Scientist: The target is a LytTR-family transcriptional regulator from Chitinophaga, possibly just one domain of it, and the binder is a nanobody covering a patch where the target's two chain ends come together. Both chains are numbered sequentially from their first residue, so the nanobody numbers follow no antibody scheme.
Target sequence: MYEHILDKPILLPHKGNIYKPVILRDIIYAKVDGAYIVIKYVNGSTVPFELSMSRLQEMLPPTHFCRISRNYLVSITHIDFLEKNNHTITISKESLPLSENFRKEFYARYLLPV
Starting nanobody: QVQLVESGGGLVQAGGSLRLSCAASGYTSSIYQMGWFRQAPGKEREGVAAMFLGLGNTLYADSVKGRFTISRDKGKNTVYLQMDSLKPEDTATYYCAALVASRGGLPEKHWGQGTQVTVSS

Predicted starting complex, target first:
């Protein structure tokens, strides 16, 4: 079933040799923070992980997760709204820019045109 | 591949209701969104409603919000569009559409044949 893709955990490197499971359905976004990727969860918590944005992107289903800038990868099903004229995404009460180089692939994830 | 078959269109008086169905068949495991578009004569085809099949999140055009509801059967690849409080402006050919995951490329949009909805005043 296609619905199961978001229920699968992935195992991400947290600190040294310690790995933490992350359930895809619970991810709001991932943000670059220095040498770390910080994942924000639906419950409001944030957890750092020792991996690159590029590597994280490879591990996530592209149908449900998309880069919106160099520093952010978002869960598109958790977006509250998109302001197309301003190229701004609101997610978890945060306002994030949709950078020009990422717009084409971002909009391709939506059935309804905007 | 993927085939989409709409049903449930017809003629209805203003203020009335209709329920459209769209059954998906073929290689349906790669469908991750389904939805509805409409096109009135002389107008551009416009999005009406869509649903992510995973989380069940829905999106609606402003013109139908509060009046139309997209839903699906549990365990089936059938989506529905419940259309309430219909207006003459809702008259159009309604198309089912699906967004299909591609392994290395951008998602593909697939279309049904369309079903006519006519709302009389």
């Amino acid at each position: 079933m296609y619905e199961h893709i978001l229920d699968k955990p992935i195992l991400l490197p947290h600190k040294g040799n310690i790995y933490k499971p992350v359930i895809l359905r619970d991810i709001i976004y991932a943000k670059v923070d220095g040498a770390y990727i910080v994942i924000k969860y639906v419950n409001g918590s944030t957890v750092p992980f020792e991996l690159s944005m590029s590597r994280l992107q490879e591990m996530l289903p592209p149908t449900h997760f998309c880069r919106i800038s160099r520093n952010y990868l978002v869960s598109i099903t958790h977006i509250d709204f998109l302001e197309k004229n301003n190229h701004t995404i609101t997610i978890s009460k945060e306002s994030l820019p949709l950078s020009e180089n990422f717009r084409k692939e971002f909009y391709a994830r939506y059935l309804l045109p905007v | 591949q993927v085939q989409l078959v709409e049903s449930g269109g017809g003629l209805v008086q203003a203020g009335g209701s209709l329920r459209l169905s769209c059954a998906a068949s073929g290689y349906t495991s790669s469908i991750y969104q389904m939805g509805w578009f409409r096109q009135a004569p002389g107008k551009e085809r416009e999005g009406v409603a869509a649903m992510f099949l995973g989380l069940g999140n829905t999106l609606y055009a402003d013109s139908v919000k509060g009046r139309f509801t997209i839903s699906r059967d549990k365990g089936k690849n059938t989506v529905y569009l419940q259309m309430d409080s219909l207006k003459p402006e809702d008259t159009a050919t309604y198309y089912c559409a699906a967004l299909v995951a591609s392994r290395g490329g951008l998602p593909e949009k697939h279309w049904g044949q369309g079903t006519q909805v006519t709302v009389s005043s």
What does that patch offer a binder?

Colleague: Mostly grease, with polar spots around it. The target's C-terminal tail, Tyr110 to Pro113, lies against the nanobody's Phe37, Ala50, Ala97 and Leu99. The nanobody's Gln33 and Lys109 hydrogen-bond to the tail's backbone. Toward the target's N-terminus, binder Arg72 forms a salt bridge with target Glu3, and Leu55 reaches Leu6, Arg25 and Thr77. All of this, structures and outcomes alike, is computed and not measured, so real binding could turn out differently.

Scientist: The starting nanobody is the baseline, then. What's the verdict on glutamine 33 to phenylalanine, in CDR1?

Colleague: Unfavourable, with binding predicted to be far weaker; the baseline stays. Gln33's side chain hydrogen-bonds to the backbone of target Arg109 and Leu111 and also rests on Leu111. The model gives no trustworthy placement for Phe33, so its contacts are unknown. A likely reason is that phenylalanine cannot make those side-chain hydrogen bonds.

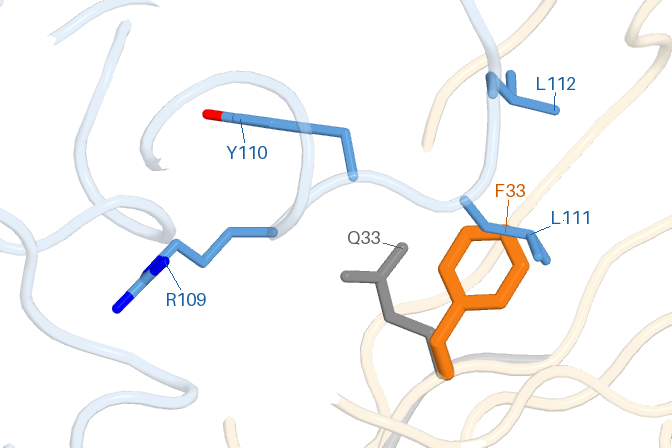
Glutamine 33 to phenylalanine, laid onto the earlier pose, near target Arg109, Tyr110, Leu111 and Leu112; old side chain gray, new one orange, target residues blue. Only one of the repeated predictions is pictured each time, with dashes for its possible hydrogen bonds; a bond that most other predictions lack is treated as absent in the text.

Scientist: Next is CDR2. Is leucine 55 to alanine likely to be harmful to binding?

Colleague: No, it is predicted to be beneficial, and this candidate becomes the baseline. Leu55 lies against target Leu6, Arg25 and Thr77, while Ala55 keeps only Thr77. Contact loss alone would not suggest a gain, so the contacts don't explain it. Perhaps a greasy leucine is a poor match for the charged Arg25.

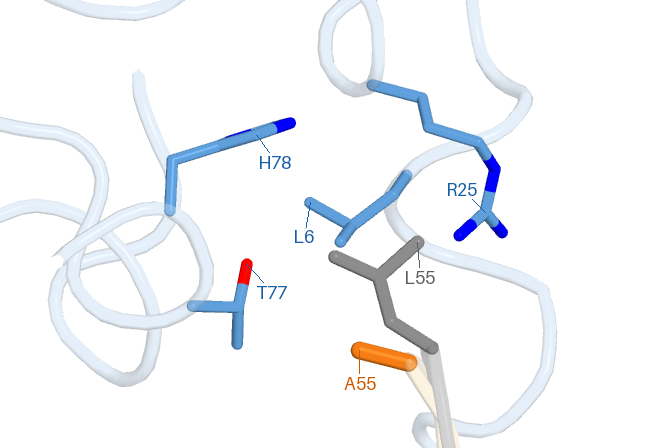
Leucine 55 to alanine, with target Leu6, Arg25, Thr77 and His78.

Scientist: This candidate carries two edits, isoleucine 31 to tryptophan in CDR1 and alanine 50 to aspartate in CDR2. Is the pair a neutral change as far as binding goes?

Colleague: No, it's predicted to be detrimental, so the Ala55 baseline stands. Ile31 only grazes target Tyr2, and Trp31 finds no lasting contact. Ala50 sits against Leu111 and Leu112 of the tail, and Asp50 touches the same two. A charge placed against two leucines is a plausible cost, but the edits came together and the blame can't be divided. Elsewhere, the backbone of Gly54 gains a hydrogen bond to target His4, while Leu106 loses its contact with Glu105.

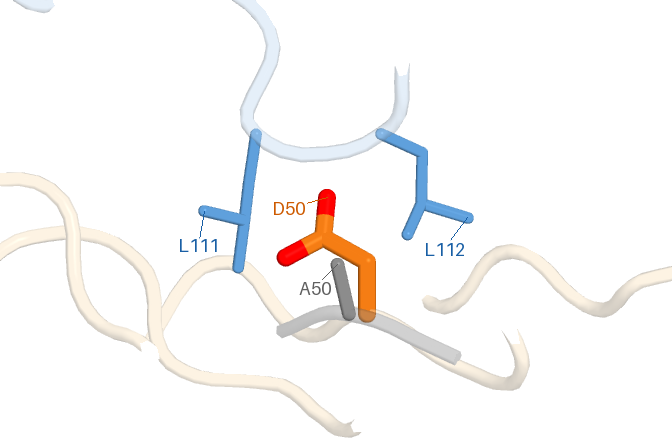
Alanine 50 to aspartate, with target Leu111 and Leu112.

Scientist: Say whether alanine 50 to asparagine, on its own, raises binding.

Colleague: It doesn't; it is predicted to lower it by a large margin, and the baseline is unchanged. Ala50's small side chain nestles against target Leu111 and Leu112. Asn50 has no reliable modelled position, so what it touches can't be said. Asparagine is both larger and more polar than alanine, and either could count against it beside two leucines.

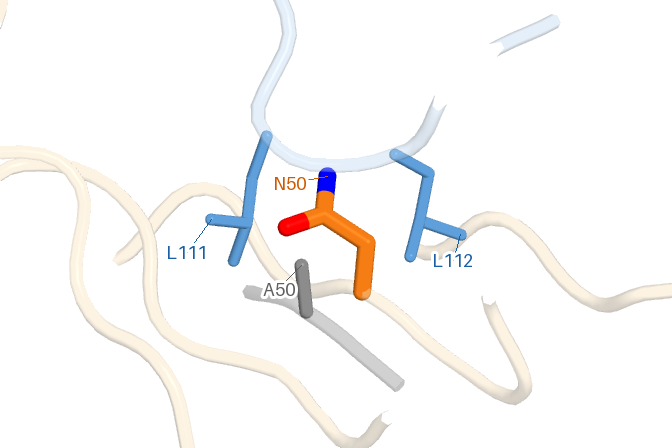
Alanine 50 to asparagine, with target Leu111 and Leu112.

Scientist: Back to CDR1. What's the verdict on tyrosine 32 to glutamate?

Colleague: Unfavourable, with weaker predicted binding; the baseline holds. Tyr32 lies over target Tyr2, Thr63 and His64. Glu32 keeps Thr63 and His64 but loses Tyr2, even as Pro107 of the binder picks up Arg109. The lost aromatic contact with Tyr2 may be part of the cost.

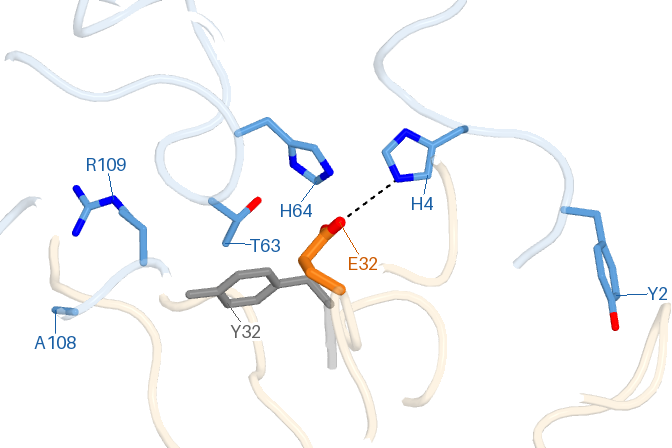
Tyrosine 32 to glutamate, with target Tyr2, His4, Thr63, His64, Ala108 and Arg109.

Scientist: Another pair: serine 29 to asparagine in CDR1 and alanine 55 to glutamine in CDR2. Is it likely to be harmful to binding?

Colleague: No, the prediction is neutral, and the baseline is kept. Residue 29 skims target Met1 and Tyr2 either way. Ala55 touches only Thr77, whereas Gln55 reaches Leu6 as well. Leu106 lets go of Glu105. The extra reach to Leu6 brings no visible benefit, though with two edits, opposing effects could be hidden.

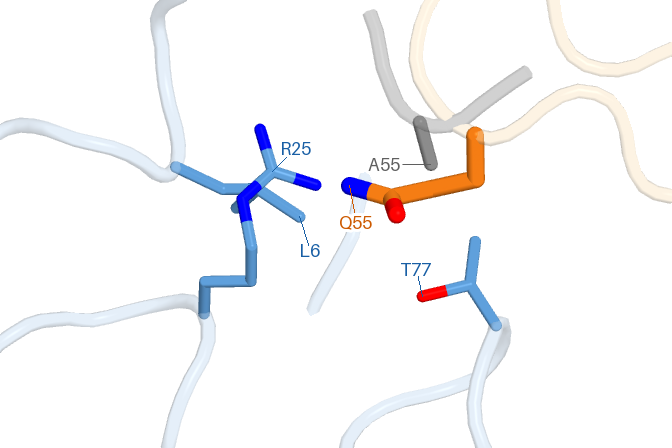
Alanine 55 to glutamine, with target Leu6, Arg25 and Thr77.

Scientist: Is tyrosine 32 to phenylalanine, paired with arginine 103 to glycine in CDR3, a neutral change as far as binding goes?

Colleague: Yes, predicted neutral, so nothing is carried forward. Phe32 keeps target Thr63 but gives up Tyr2 and His64. Residue 103 has no steady target contact as arginine or as glycine. Gln33 also comes to rest on Tyr110, which might offset some of the loss. So losing Tyr2 doesn't always go with weaker predicted binding.

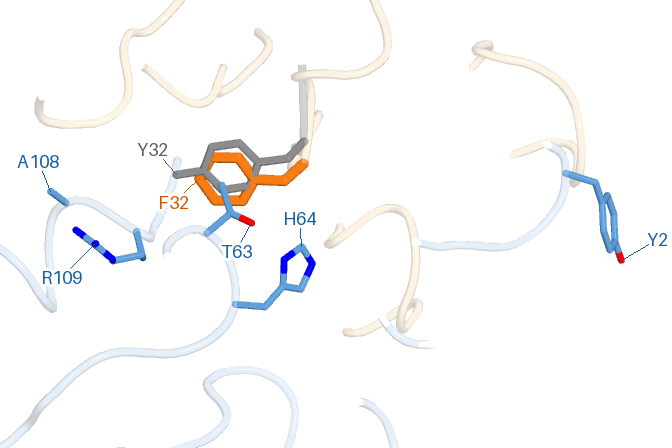
Tyrosine 32 to phenylalanine, with target Tyr2, Thr63, His64, Ala108 and Arg109.

Scientist: Say whether glycine 54 to alanine in CDR2, together with leucine 99 to lysine in CDR3, raises binding.

Colleague: It does, by prediction, and this candidate is the new baseline. Gly54 merely brushes target Tyr2, Glu3 and Arg25. Ala54 settles against Glu3 and Leu6, and its backbone hydrogen-bonds to Arg25. Leu99 lies on Tyr110 and Leu111; Lys99 stays there and adds a side-chain hydrogen bond to the backbone of Ala108. Both changes look useful, but they can't be credited separately.

There are shifts nearby too. Tyr32 gains a hydrogen bond to the backbone of Arg109 and Gln33 a contact with Tyr110, while Lys109 loses its bond to the backbone of Leu111 and Leu106 its contact with Glu105.

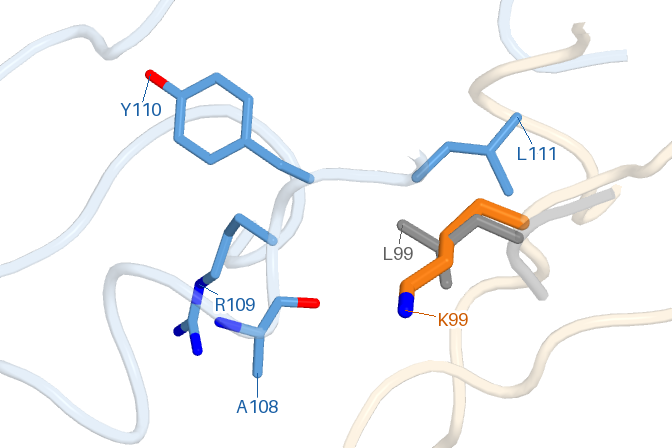
Leucine 99 to lysine, with target Ala108, Arg109, Tyr110 and Leu111.

Scientist: On that baseline, what's the verdict on tyrosine 32 to glutamine?

Colleague: Unfavourable, with far weaker predicted binding; the baseline stays. Tyr32 now touches Tyr2, Thr63 and His64 and bonds to the backbone of Arg109. Gln32 gains a hydrogen bond to Thr63 and keeps His64, but loses Tyr2 and the Arg109 bond. The damage spreads: Arg72's salt bridge with Glu3 disappears, as do Ala54's contact with Glu3 and Gln33's with Tyr110. Losing that charge pair probably contributes.

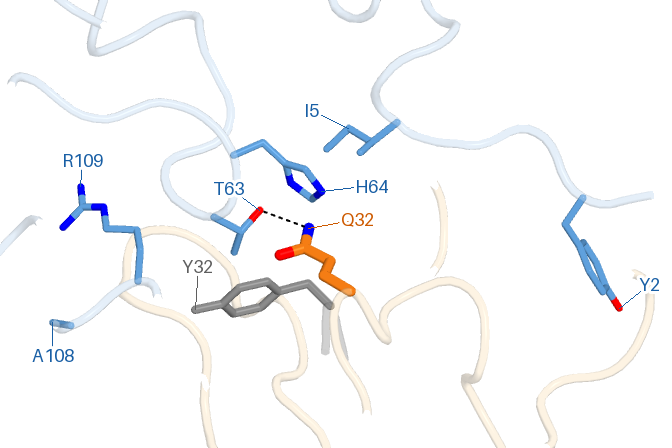
Tyrosine 32 to glutamine, with target Tyr2, Ile5, Thr63, His64, Ala108 and Arg109.

Scientist: Position 50 again, this time with a greasy side chain. Is alanine 50 to leucine likely to be harmful to binding?

Colleague: Yes, predicted strongly harmful, and the baseline remains. Leu50 touches the same residues as Ala50, target Leu111 and Leu112, so the contact list doesn't show the problem. Since leucine matches the greasy surroundings, size is the likelier trouble. Aspartate and asparagine are larger than alanine as well, so their results fit that reading.

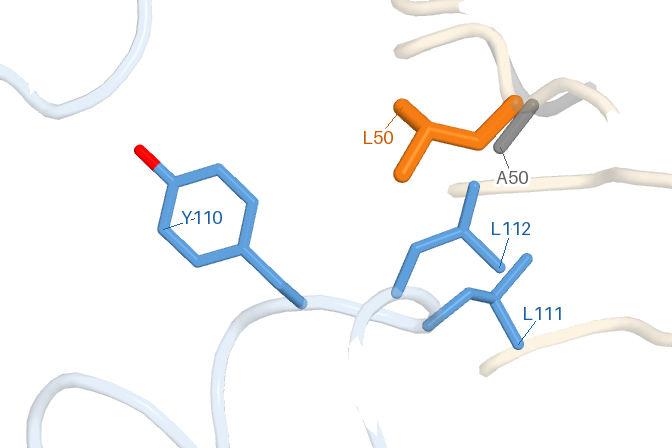
Alanine 50 to leucine, with target Tyr110, Leu111 and Leu112.

Scientist: Is isoleucine 31 to leucine in CDR1, combined with asparagine 57 to arginine in CDR2, a neutral change as far as binding goes?

Colleague: No, it's predicted to be beneficial, and the pair is carried into a new baseline. Residue 31 only skims the target in both forms. Asn57 rests on Thr77 and hydrogen-bonds to its backbone. Arg57 does the same and adds a bond to the backbone of Ile79. The longer, polar side chain probably helps by reaching that second point, though residue 31 changed as well.

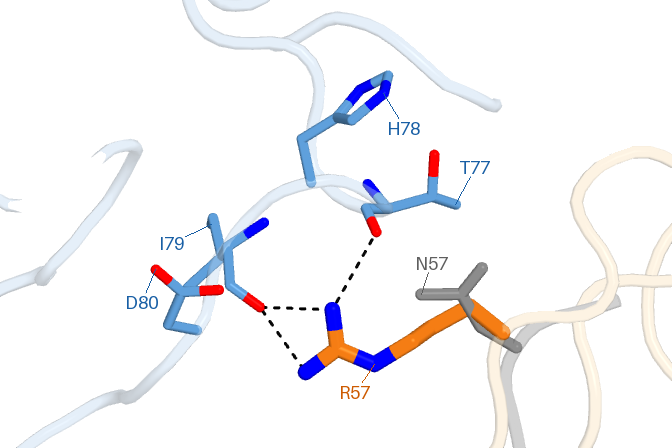
Asparagine 57 to arginine, with target Thr77, His78, Ile79 and Asp80.

Scientist: Say whether leucine 31 to isoleucine, with arginine 57 to lysine, raises binding.

Colleague: It doesn't; predicted binding is flat, and the baseline is kept. Ile31 skims Tyr2 just as Leu31 does. Lys57 still rests on Thr77 and bonds to the backbone of Ile79, but gives up the bond to Thr77's backbone. Lysine is also long and positively charged, which may be why it stands in for arginine here.

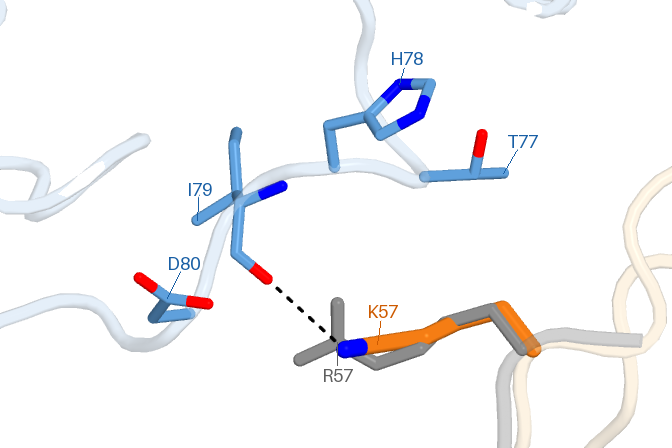
Arginine 57 to lysine, with target Thr77, His78, Ile79 and Asp80.

Scientist: What's the verdict on alanine 54 to leucine?

Colleague: Unfavourable, with a large predicted loss; the baseline doesn't move. Leu54 stays against target Leu6 and keeps its backbone hydrogen bond to Arg25, but loses Glu3. The likeliest reason is bulk: the side chain is greasy enough for Leu6 but may be too big for the space.

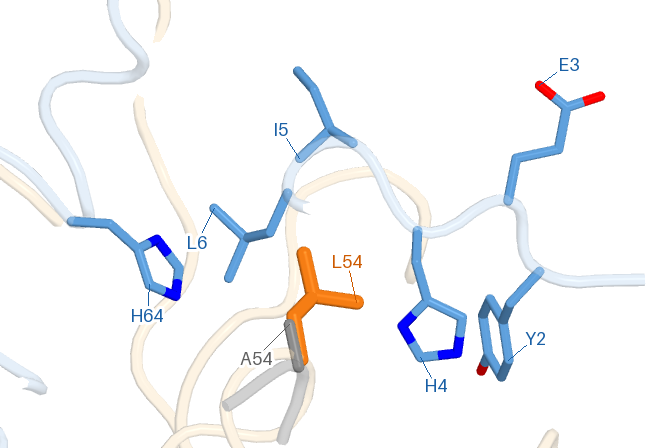
Alanine 54 to leucine, with target Tyr2, Glu3, His4, Ile5, Leu6 and His64.

Scientist: Arginine 103 to glycine appeared earlier with a partner. Taken alone, is it likely to be harmful to binding?

Colleague: No, likely neutral by prediction, and the baseline stays as it is. Neither Arg103 nor Gly103 holds a steady contact with the target, which fits the flat result. It also suggests that phenylalanine 32, its earlier partner, cost little, although the baseline has changed since then.

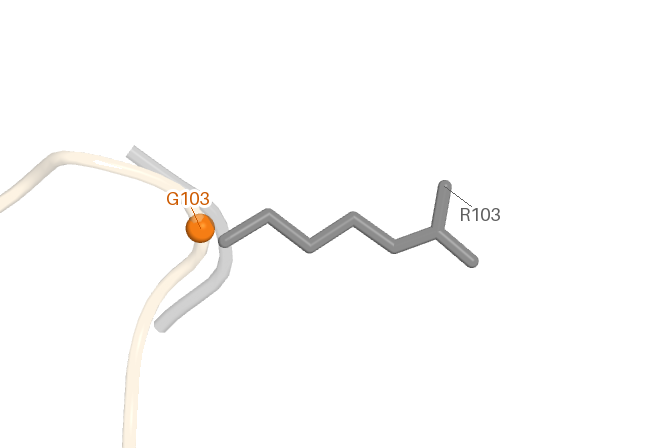
Arginine 103 to glycine, with no target residue close enough to be drawn.

Scientist: Is alanine 97 to methionine, in CDR3, a neutral change as far as binding goes?

Colleague: No, it's predicted to be strongly detrimental, so the baseline is retained. Ala97 sits on target Leu111. Met97 can't be placed with confidence, so its contacts are unknown. Methionine is greasy enough for a leucine neighbour, which makes its extra length the more likely difficulty.

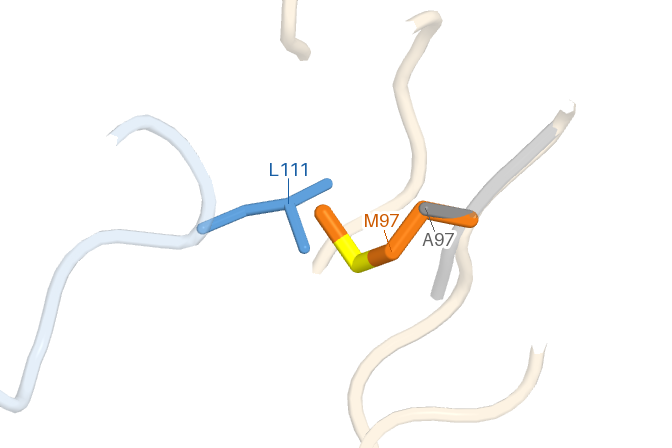
Alanine 97 to methionine, laid onto the earlier pose, with target Leu111.

Scientist: Say whether serine 29 to glycine, together with tyrosine 32 to isoleucine, raises binding.

Colleague: It doesn't; it is predicted to lower it greatly, and the baseline survives. Ser29 shares a backbone-to-backbone hydrogen bond with target Tyr2. Tyr32 covers Tyr2, Thr63 and His64 and bonds to the backbone of Arg109. Neither new residue has a dependable modelled position. Isoleucine's side chain can't hydrogen-bond, which may matter, but glycine 29 could share the blame.

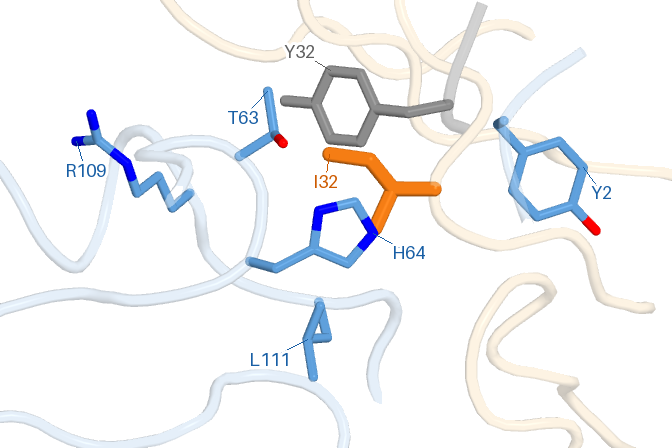
Tyrosine 32 to isoleucine, with target Tyr2, Thr63, His64, Arg109 and Leu111.

Scientist: And what's the verdict on tyrosine 32 to aspartate?

Colleague: Favourable: binding is predicted to improve, and this candidate becomes the baseline. Asp32 keeps Tyr2 and Thr63 but loses His64 and the bond to Arg109's backbone. Phe52 picks up His64, while Lys99 loses Tyr110. These contacts don't explain the gain. Negative charge alone can't either, since glutamate did worse. Aspartate's shorter side chain may matter, but glutamate was tried on an earlier baseline.

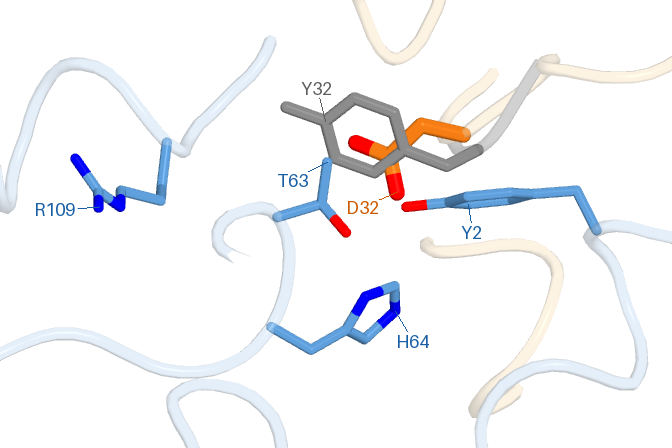
Tyrosine 32 to aspartate, with target Tyr2, Thr63, His64 and Arg109.

Scientist: So which candidate ends up best overall?

Colleague: This last one, predicted to bind far better than the starting nanobody. It carries Leu31, Asp32, Ala54, Ala55, Arg57 and Lys99.
Final nanobody: QVQLVESGGGLVQAGGSLRLSCAASGYTSSLDQMGWFRQAPGKEREGVAAMFLAAGRTLYADSVKGRFTISRDKGKNTVYLQMDSLKPEDTATYYCAAKVASRGGLPEKHWGQGTQVTVSS

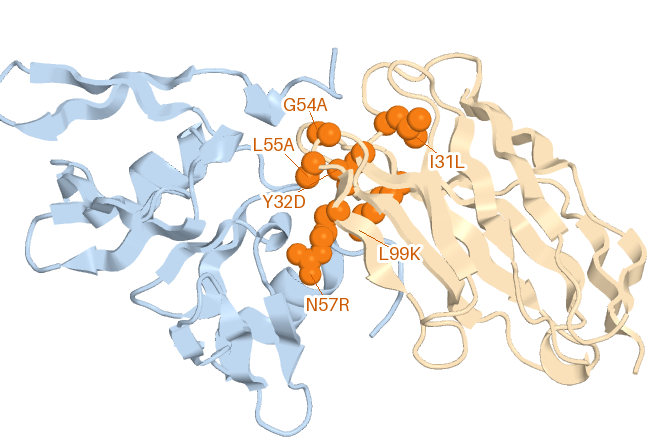
The whole final complex, target pale blue and binder pale orange, with the side chains that differ from the start as orange spheres.

Scientist: What does this target want from a binder, then?

Colleague: Against the greasy tail, the predictions favor small side chains at binder positions 50 and 97. Alanine suits both, and every larger replacement tried there lost, though aspartate 50 came with a second edit. Position 33 favors glutamine, whose side chain bonds to the backbone of Arg109 and Leu111; phenylalanine is one to avoid.

In CDR2, position 54 favors alanine over bulky leucine, though alanine's gain over glycine arrived together with lysine 99. That lysine, bonding to the backbone of Ala108, is promising but not proven on its own. Position 55 does better with alanine than leucine, and glutamine looks tolerable. Position 57 favors a long, basic side chain that reaches the backbone of Ile79, with arginine and lysine about equal, allowing for the changes at 31 made alongside them.

Position 32 is the least predictable. Aspartate is favored and phenylalanine looks tolerable, while glutamate and glutamine are disfavored, as is isoleucine when paired with glycine 29. No simple rule covers all five. Position 103 makes no steady contact and seems free to vary. Phe37, Phe52 and Arg72 also hold the modelled interface, but no edit tests them, so keeping them is the cautious choice.